Q: The target is a contact-dependent growth inhibition system immunity protein from an unclassified Jatrophihabitans, or possibly one domain of it: MKDFKALENLLAGYLHEDWRDEYESAWSAIRDFALSEPTHAPALGAEVHDLLERFSDEDDAVVAQFLTSDLGLGYAAEADGWGSYREWLLAVADQVDELLRGQPPEPPDRPRSGSAQV

The starting binder is this antibody Fv: VH: EVQLVQSGPEVKKPGASIKVSCRASGYIYKRDYITWVRQAPGQGLEWMGWINLHSGNTNSAQKFQGRVTMTTDTSTSTAYMEVRSLRSDDTAVYYCARSDRTGKDPDAAAYWGQGTLVTVSS VL: DIVMTQSPLSLPVTLGQPASISCRSSRGLLDFAGITGLNWFQQRPGQSPRRLIHNASKRDSGVPDRFSGSGSRTDFTLKISRVEAEDVGVYYCMQDLGPTWTFGQGTKVEIK

The two are predicted to dock like this:
């Protein structure tokens, strides 16, 4: 039995081998997951942190292999400029959690970045 | 072009239930959703919830949780929305709309169903 | 959650003249996928709402090019370059940034 049901739902369900047939970008797929999975999306952050703790002594290649082979990831984070799958997973968790909080934070006024894109 | 055809108007007493149907003609992509919005007489638009026609996943506004059930019949491409324990302030036109979250069909929510008037009176 | 505030709430206009409707959100509407979750709807008297604009500025198919949307972050505008008689109705902004929708109060456009 897998401990990462929400993460697997995202990876195998949205970022599967043929994800480009459905989405214009990986972030579009992650956005659809966040908005469309009311049970799984709120649990994603905790699962990412649990996974990274479980693999804390492993090379990033071991993490990447687990994501692709066990959780069905079809997206290549390193080819998209990420320094590691750990870095990518943390960014995904942060963005999904921020979107779901629905808080009206004071928008960061960053004149150098007229649109807040992460 | 996808068209949404809703069930006809109904009159109900307080405490009753209503089930409104929304049939989609044409192809519905597996990531598409049917969204429900209502409009009380003389009032603005109020979002109620959505349902995915293929997965059955739903979400609803907190105001309606516990009273609203959304279901689907994939064989007929029909979404249903049931409101239980009707009150007089549930009198409204109930609309369905298609939505797309993939970015591949940006026009999905362009046109809504014709609306279903539900009148709740004693 | 996200509050959408429209102004004006009533907008009498002259045929052939421009019209402008403002919408402000309580938070920025740009998401991490680069989509601005701001939409504009038109509801003609006695009709269902119809979406005119999505992603803040993208005109839906079949919408006349006299309609345009602009703005970013929390401040958005719908413009009608030359009002026609068929443009009478109520206009709503709507956010779909999160899993829920929130509508503005509506702006009633009428010919004076």
């Amino acid at each position: 039995m897998k401990d990462f049901k929400a993460l697997e739902n995202l990876l195998a369900g949205y970022l599967h081998e043929d994800w480009r047939d459905e989405y214009e970008s990986a972030w579009s797929a992650i956005r659809d997951f966040a908005l469309s999975e009311p049970t799984h999306a709120p649990a994603l952050g905790a699962e990412v942190h649990d996974l990274l703790e479980r693999f804390s002594d492993e090379d990033d290649a071991v993490v990447a292999q687990f994501l692709t082979s066990d959780l069905g990831l079809g997206y290549a984070a390193e080819a998209d400029g990420w320094g590691s799958y750990r870095e990518w997973l943390l960014a995904v968790a942060d963005q999904v959690d921020e979107l779901l909080r629905g808080q009206p934070p004071e928008p960061p006024d960053r004149p150098r970045s007229g649109s807040a894109q992460v | 072009e996808v068209q949404l055809v809703q069930s006809g108007p109904e009159v109900k007493k307080p405490g009753a239930s209503i089930k409104v149907s929304c049939r989609a003609s044409g192809y519905i992509y597996k990531r598409d959703y049917i969204t429900w919005v209502r409009q009380a007489p003389g009032q603005g638009l109020e979002w109620m919830g959505w349902i995915n026609l293929h997965s059955g996943n739903t979400n609803s506004a907190q105001k309606f949780q516990g009273r609203v059930t959304m279901t689907t019949d994939t064989s007929t491409s029909t979404a249903y929305m049931e409101v239980r324990s009707l009150r007089s302030d549930d009198t409204a036109v109930y609309y369905c709309a298609r939505s797309d979250r993939t970015g591949k069909d940006p026009d999905a929510a362009a046109y809504w169903g014709q609306g279903t008037l539900v009148t709740v009176s004693s | 959650d996200i509050v959408m505030t429209q102004s004006p709430l009533s907008l009498p206009v002259t045929l052939g003249q421009p019209a402008s409707i403002s919408c402000r959100s309580s938070r920025g509407l740009l998401d991490f996928a680069g989509i601005t979750g701001l939409n504009w709807f038109q509801q003609r008297p006695g009709q269902s709402p119809r979406r005119l604009i999505h992603n803040a500025s993208k005109r839906d198919s079949g919408v006349p090019d006299r309609f345009s949307g602009s703005g970013s972050r929390t401040d958005f505008t719908l413009k009608i370059s030359r009002v026609e008689a068929e443009d009478v109705g109520v206009y709503y902004c709507m956010q779909d940034l999160g899993p829920t929708w929130t509508f503005g109060q509506g702006t009633k456009v009428e010919i004076k």

Where do they meet?

A: Every structure and outcome here is computed, not measured. Numbering is sequential along each chain, with H: and L: marking the antibody's heavy and light chains; unprefixed residues are the target's. The heavy chain faces Glu22, Tyr23, Leu35 and Ser36. The light chain covers a helical surface around Trp27, Arg31 and Leu99 and reaches the loop at Gln103.

Q: Would swapping L:phenylalanine 32 to glycine give a firmer hold on the target?

A: No, the predicted hold is far weaker. L:Phe32, in CDR-L1, rests against Trp27, Ile30, Arg31, Gln95 and Leu99. With glycine there, no reliable pose emerges, which suggests that the ring anchors the antibody on this largely nonpolar patch.

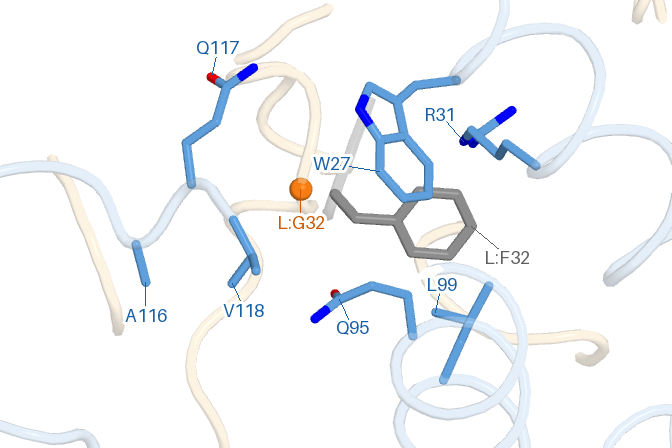
L:phenylalanine 32 to glycine, overlaid on the parent's pose near Trp27, Arg31, Gln95 and Leu99, with the old side chain gray, the new residue orange and the target blue. Here and below, any dashes link polar atoms that lie close in one sampled model; only those that persist from model to model count as bonds in the text.

Q: Is L:leucine 97 to proline an improvement on the parent sequence, the best design so far?

A: No, it is a predicted step backward. L:Leu97, in CDR-L3, sits against Leu99, whereas proline only grazes Arg31, Leu35 and Leu99. Its compact ring probably lacks the reach, and a new salt bridge from L:Arg73 to Glu106 does not compensate.

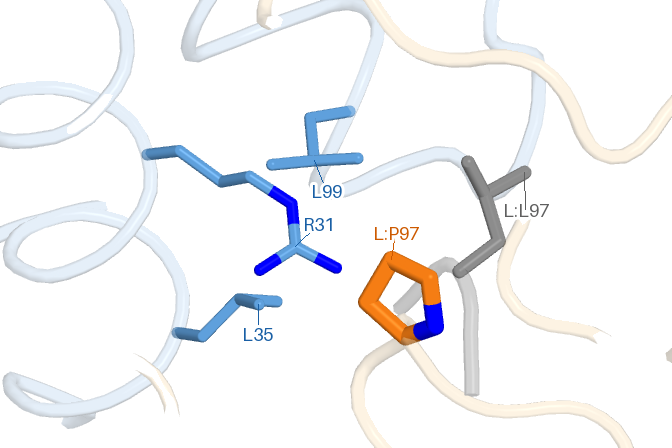
L:leucine 97 to proline, with Arg31, Leu35 and Leu99.

Q: Does L:leucine 97 to phenylalanine bind less or more avidly?

A: More avidly, by prediction. Phenylalanine keeps the Leu99 contact and extends to Pro105, while H:Arg31 settles against Tyr23. A larger hydrophobic side chain seems to fill this space better. This variant becomes the parent sequence.

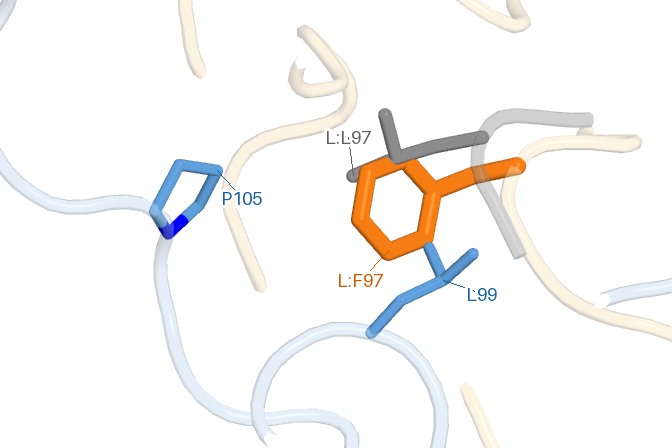
L:leucine 97 to phenylalanine, with Leu99 and Pro105.

Q: Would H:threonine 58 to serine, with L:arginine 27 to histidine, hold more firmly?

A: No, the modelled hold is weaker. L:Arg27, in CDR-L1, hydrogen bonds to the backbone of Gly102 and Gln103; the shorter histidine lies against Gln103 and Pro104 without those bonds. In CDR-H2, serine gives up threonine's faint touch on Pro38. Either swap could contribute.

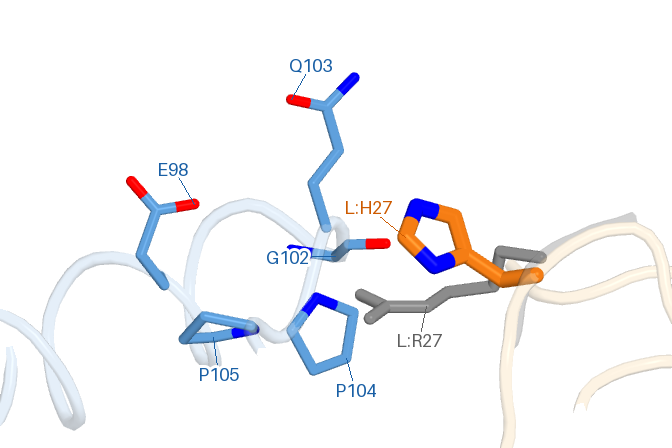
L:arginine 27 to histidine, with Gly102, Gln103 and Pro104.

Q: Is L:arginine 27 to methionine, on its own, an improvement?

A: No, predicted binding falls. Methionine still lies along Gly102, Gln103 and Pro104, but cannot donate hydrogen bonds to their backbone. Elsewhere, H:Asn57 loses its bonds to Ser36 and Glu37, while H:Arg101 gains a salt bridge with Asp32. Both replacements suggest that this loop favors a long hydrogen bond donor over packing alone.

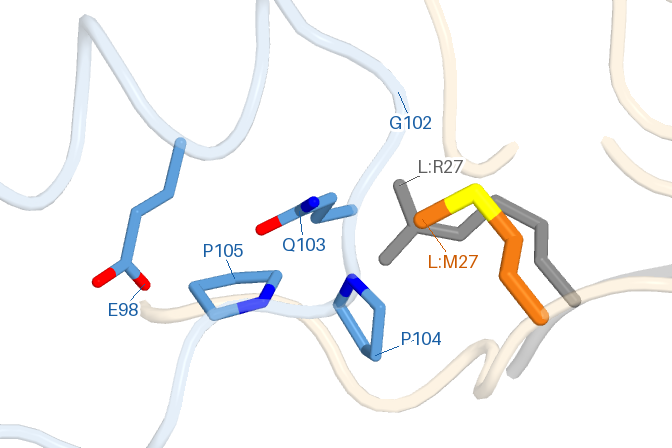
L:arginine 27 to methionine, with Gly102, Gln103 and Pro104.

Q: How avidly does the variant with L:aspartate 31 to tyrosine and L:phenylalanine 32 to glutamine bind?

A: Far less avidly, the prediction says. The salt bridge from L:Asp31 to Arg31 disappears, and glutamine keeps only Trp27 of the ring's former partners. Tyrosine takes over much of that patch and bonds to the Trp27 backbone, but the pose shifts, and H:Asn57 and L:Arg27 lose hydrogen bonds. An aromatic ring next door apparently cannot replace the original pairing of acid and ring.

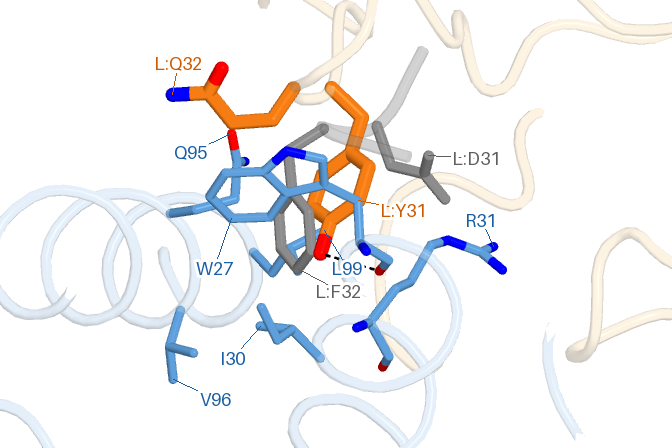
L:aspartate 31 to tyrosine and L:phenylalanine 32 to glutamine, with Trp27, Arg31, Gln95 and Leu99.

Q: Would H:arginine 101 to phenylalanine tighten the hold?

A: No, it is expected to loosen it greatly. H:Arg101, in CDR-H3, lies against Asp32 and Leu35 and hydrogen bonds to Ser36 and the Leu35 backbone. Phenylalanine retains only the packing on Leu35, which H:Trp50 now also meets. This helix end probably needs a polar tip, and the acidic Asp32 should suit a positive one.

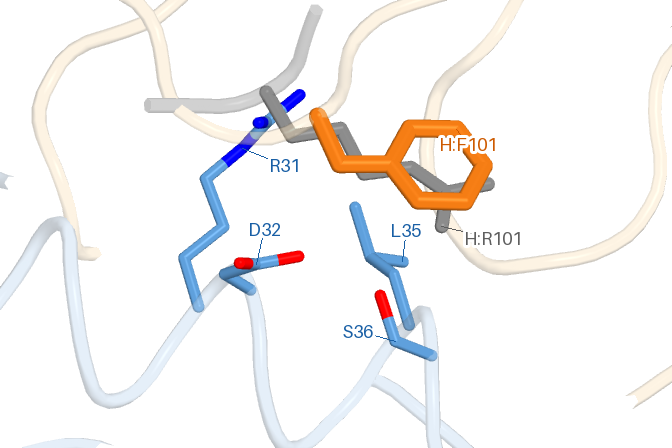
H:arginine 101 to phenylalanine, with Asp32, Leu35 and Ser36.

Q: Does L:leucine 30 to tyrosine, with L:glycine 98 to methionine, improve on the parent sequence?

A: No, it is a large predicted step backward. The old residues only brush Pro105 and Leu35, respectively; tyrosine now rests on Pro107 and methionine on Leu35. However, H:Trp50 leaves Ser36, and H:Asn57 loses its bonds to Ser36 and Glu37. The added bulk may unseat CDR-H2, though neither swap can be singled out.

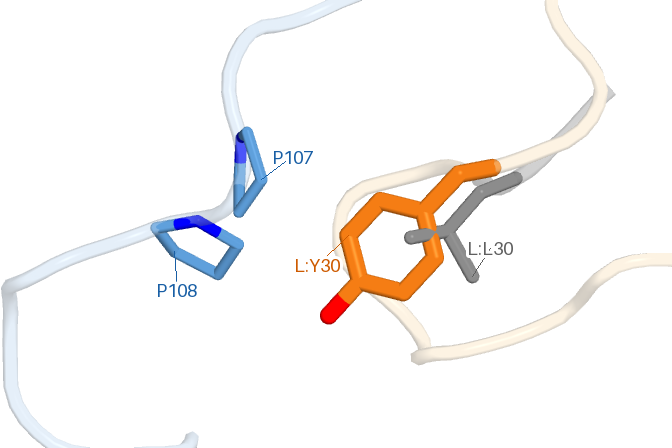
L:leucine 30 to tyrosine, with Pro107 and Pro108.

Q: Is binding less or more avid with H:asparagine 57 to serine and H:lysine 104 to leucine?

A: Much less avid, as computed. Serine hardly reaches Ser36 and loses asparagine's bonds to its backbone and to Glu37. H:Lys104, in CDR-H3, bonds to the Arg20 backbone and lies along Glu22, Tyr23 and Glu24, where leucine finds no lasting contact. That acidic stretch plausibly prefers lysine, but the two losses cannot be separated.

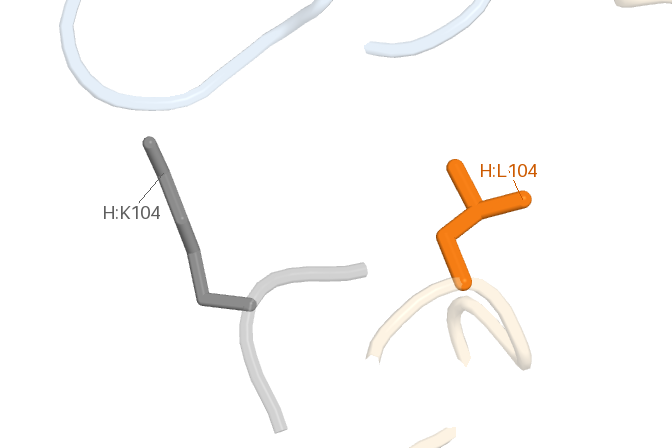
H:lysine 104 to leucine, with the parent overlaid on the variant's pose and no target residue close enough to draw.

Q: Would H:tyrosine 33 to histidine, with H:threonine 102 to arginine, hold more firmly?

A: Yes, more firmly in the prediction. In CDR-H1, tyrosine has no stable partner, whereas histidine sits against Ser36 and hydrogen bonds to it. In CDR-H3, arginine keeps threonine's contact with Tyr23 and adds a bond to the Glu22 backbone, bringing positive charge to an acidic region. These gains seem to outweigh lost bonds from H:Arg101 to Ser36 and L:Arg27 to Gln103, though each swap's share is unknown. Both enter the parent sequence.

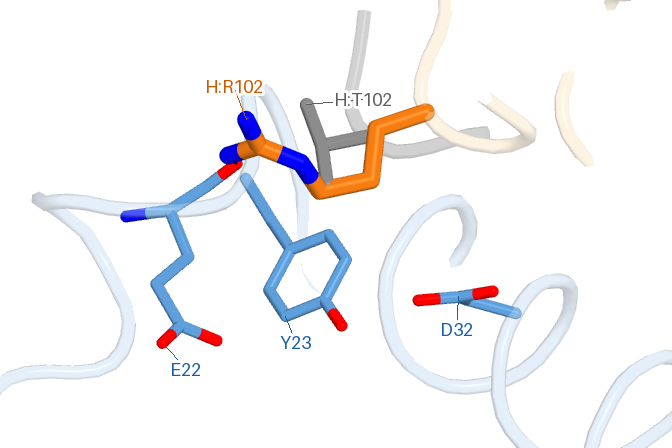
H:threonine 102 to arginine, with Glu22, Tyr23 and Asp32.

Q: Is L:aspartate 60 to alanine an improvement?

A: No, it is predicted to be on par. Neither residue at this CDR-L2 position makes lasting contact with the target, so the charge probably matters little. The parent sequence keeps aspartate.

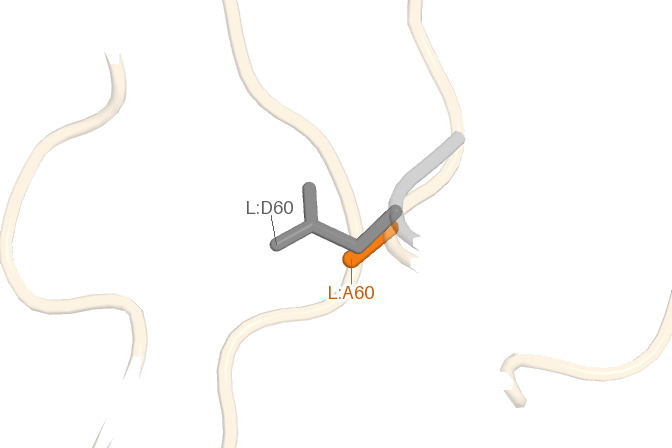
L:aspartate 60 to alanine, with no target residue close enough to draw.

Q: Does L:alanine 33 to arginine, with L:phenylalanine 97 to arginine, bind less or more avidly?

A: Predicted binding is far less avid. L:Ala33 nestles against Trp27, Ser28 and Arg31, and L:Phe97 against Leu99. The variant has no dependable pose, so its contacts are unknown. One arginine could crowd a tight spot and repel Arg31, while the other puts charge on a hydrophobic surface; either might be responsible.

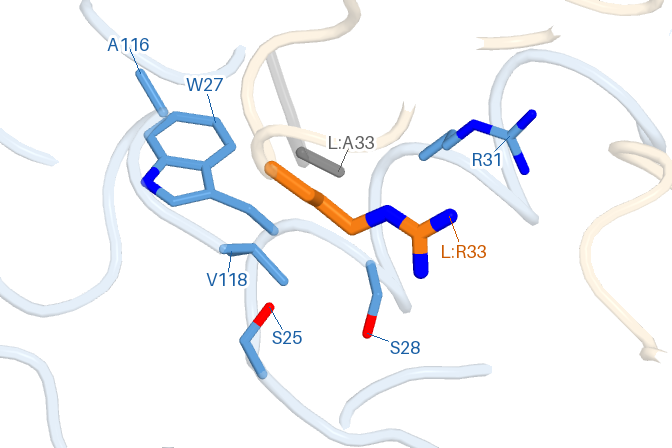
L:alanine 33 to arginine, overlaid on the parent's pose near Trp27, Ser28 and Arg31.

Q: Would H:threonine 58 to glutamine give a firmer hold?

A: No, the computed hold is weaker. Both residues merely skim Pro38, and elsewhere L:Arg27 regains its bond to Gln103 and L:Phe97 meets Pro105. The contacts do not explain the decline.

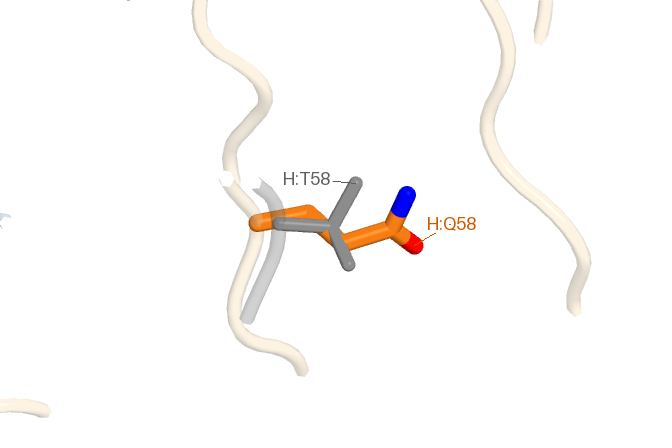
H:threonine 58 to glutamine, with no target residue close enough to draw.

Q: Is H:alanine 110 to glycine, with L:glycine 98 to glutamine, an improvement?

A: Yes, a predicted improvement. At L:98, in CDR-L3, glycine scarcely meets Leu35, while glutamine hydrogen bonds to the backbone of Leu99 and Arg101. The pose shifts: L:Arg27 bonds to the Glu98 backbone, L:Thr100 bonds to Gln103, and H:Asn57 stops resting on Pro38. Glutamine's amide seems well suited to the exposed backbone where this helix ends. Neither residue at H:110 has a steady contact, but glycine could help by reshaping CDR-H3, so the gain belongs to the pair. Both are kept.

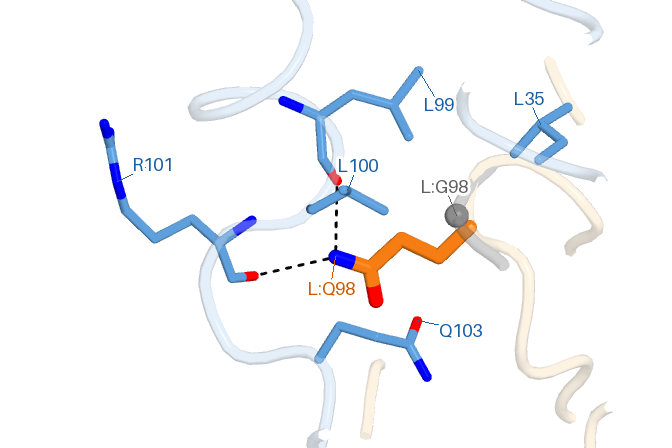
L:glycine 98 to glutamine, with the parent overlaid on the variant's pose near Leu35, Leu99, Arg101 and Gln103.

Q: Which design comes out best overall?

A: That last variant, which carries H:His33, H:Arg102, H:Gly110, L:Phe97 and L:Gln98. It is predicted to bind far better than the start, with a confidently modelled interface.

Its sequence is: VH: EVQLVQSGPEVKKPGASIKVSCRASGYIYKRDHITWVRQAPGQGLEWMGWINLHSGNTNSAQKFQGRVTMTTDTSTSTAYMEVRSLRSDDTAVYYCARSDRRGKDPDAAGYWGQGTLVTVSS VL: DIVMTQSPLSLPVTLGQPASISCRSSRGLLDFAGITGLNWFQQRPGQSPRRLIHNASKRDSGVPDRFSGSGSRTDFTLKISRVEAEDVGVYYCMQDFQPTWTFGQGTKVEIK

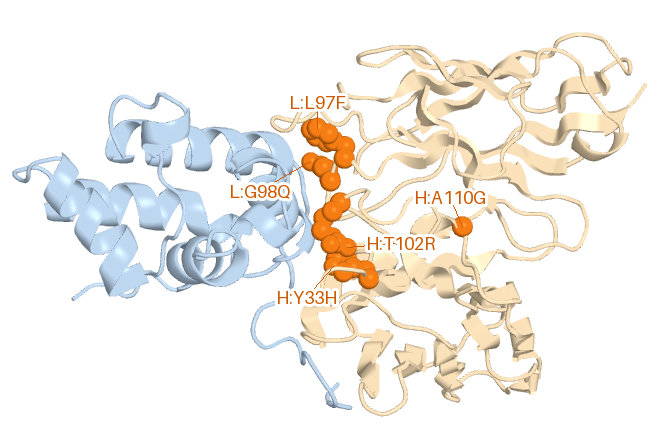
The whole final complex, with the target pale blue, the binder pale orange and the side chains that differ from the start as orange spheres.

Q: What does this target want from a binder?

A: The predictions favor an aromatic ring at L:32 on the patch from Trp27 to Leu99, flanked by L:Asp31 pairing with Arg31 and a small L:Ala33, plus a large hydrophobe at L:97 against Leu99. Exposed target backbone favors hydrogen bond donors: arginine at L:27 and H:101, asparagine at H:57 and probably glutamine at L:98. Around Glu22 and Tyr23, the best design places the positive H:Arg31, H:Arg102 and H:Lys104, with H:His33 and H:Trp50 at Ser36. Several of these preferences rest on paired swaps, and H:Arg31 and H:Trp50 are never varied.

The predictions argue against removing the L:32 ring, putting proline at L:97, introducing arginines at L:33 and L:97 together, or trading those hydrogen bond donors for nonpolar side chains. They also favor keeping threonine at H:58, despite its faint contact.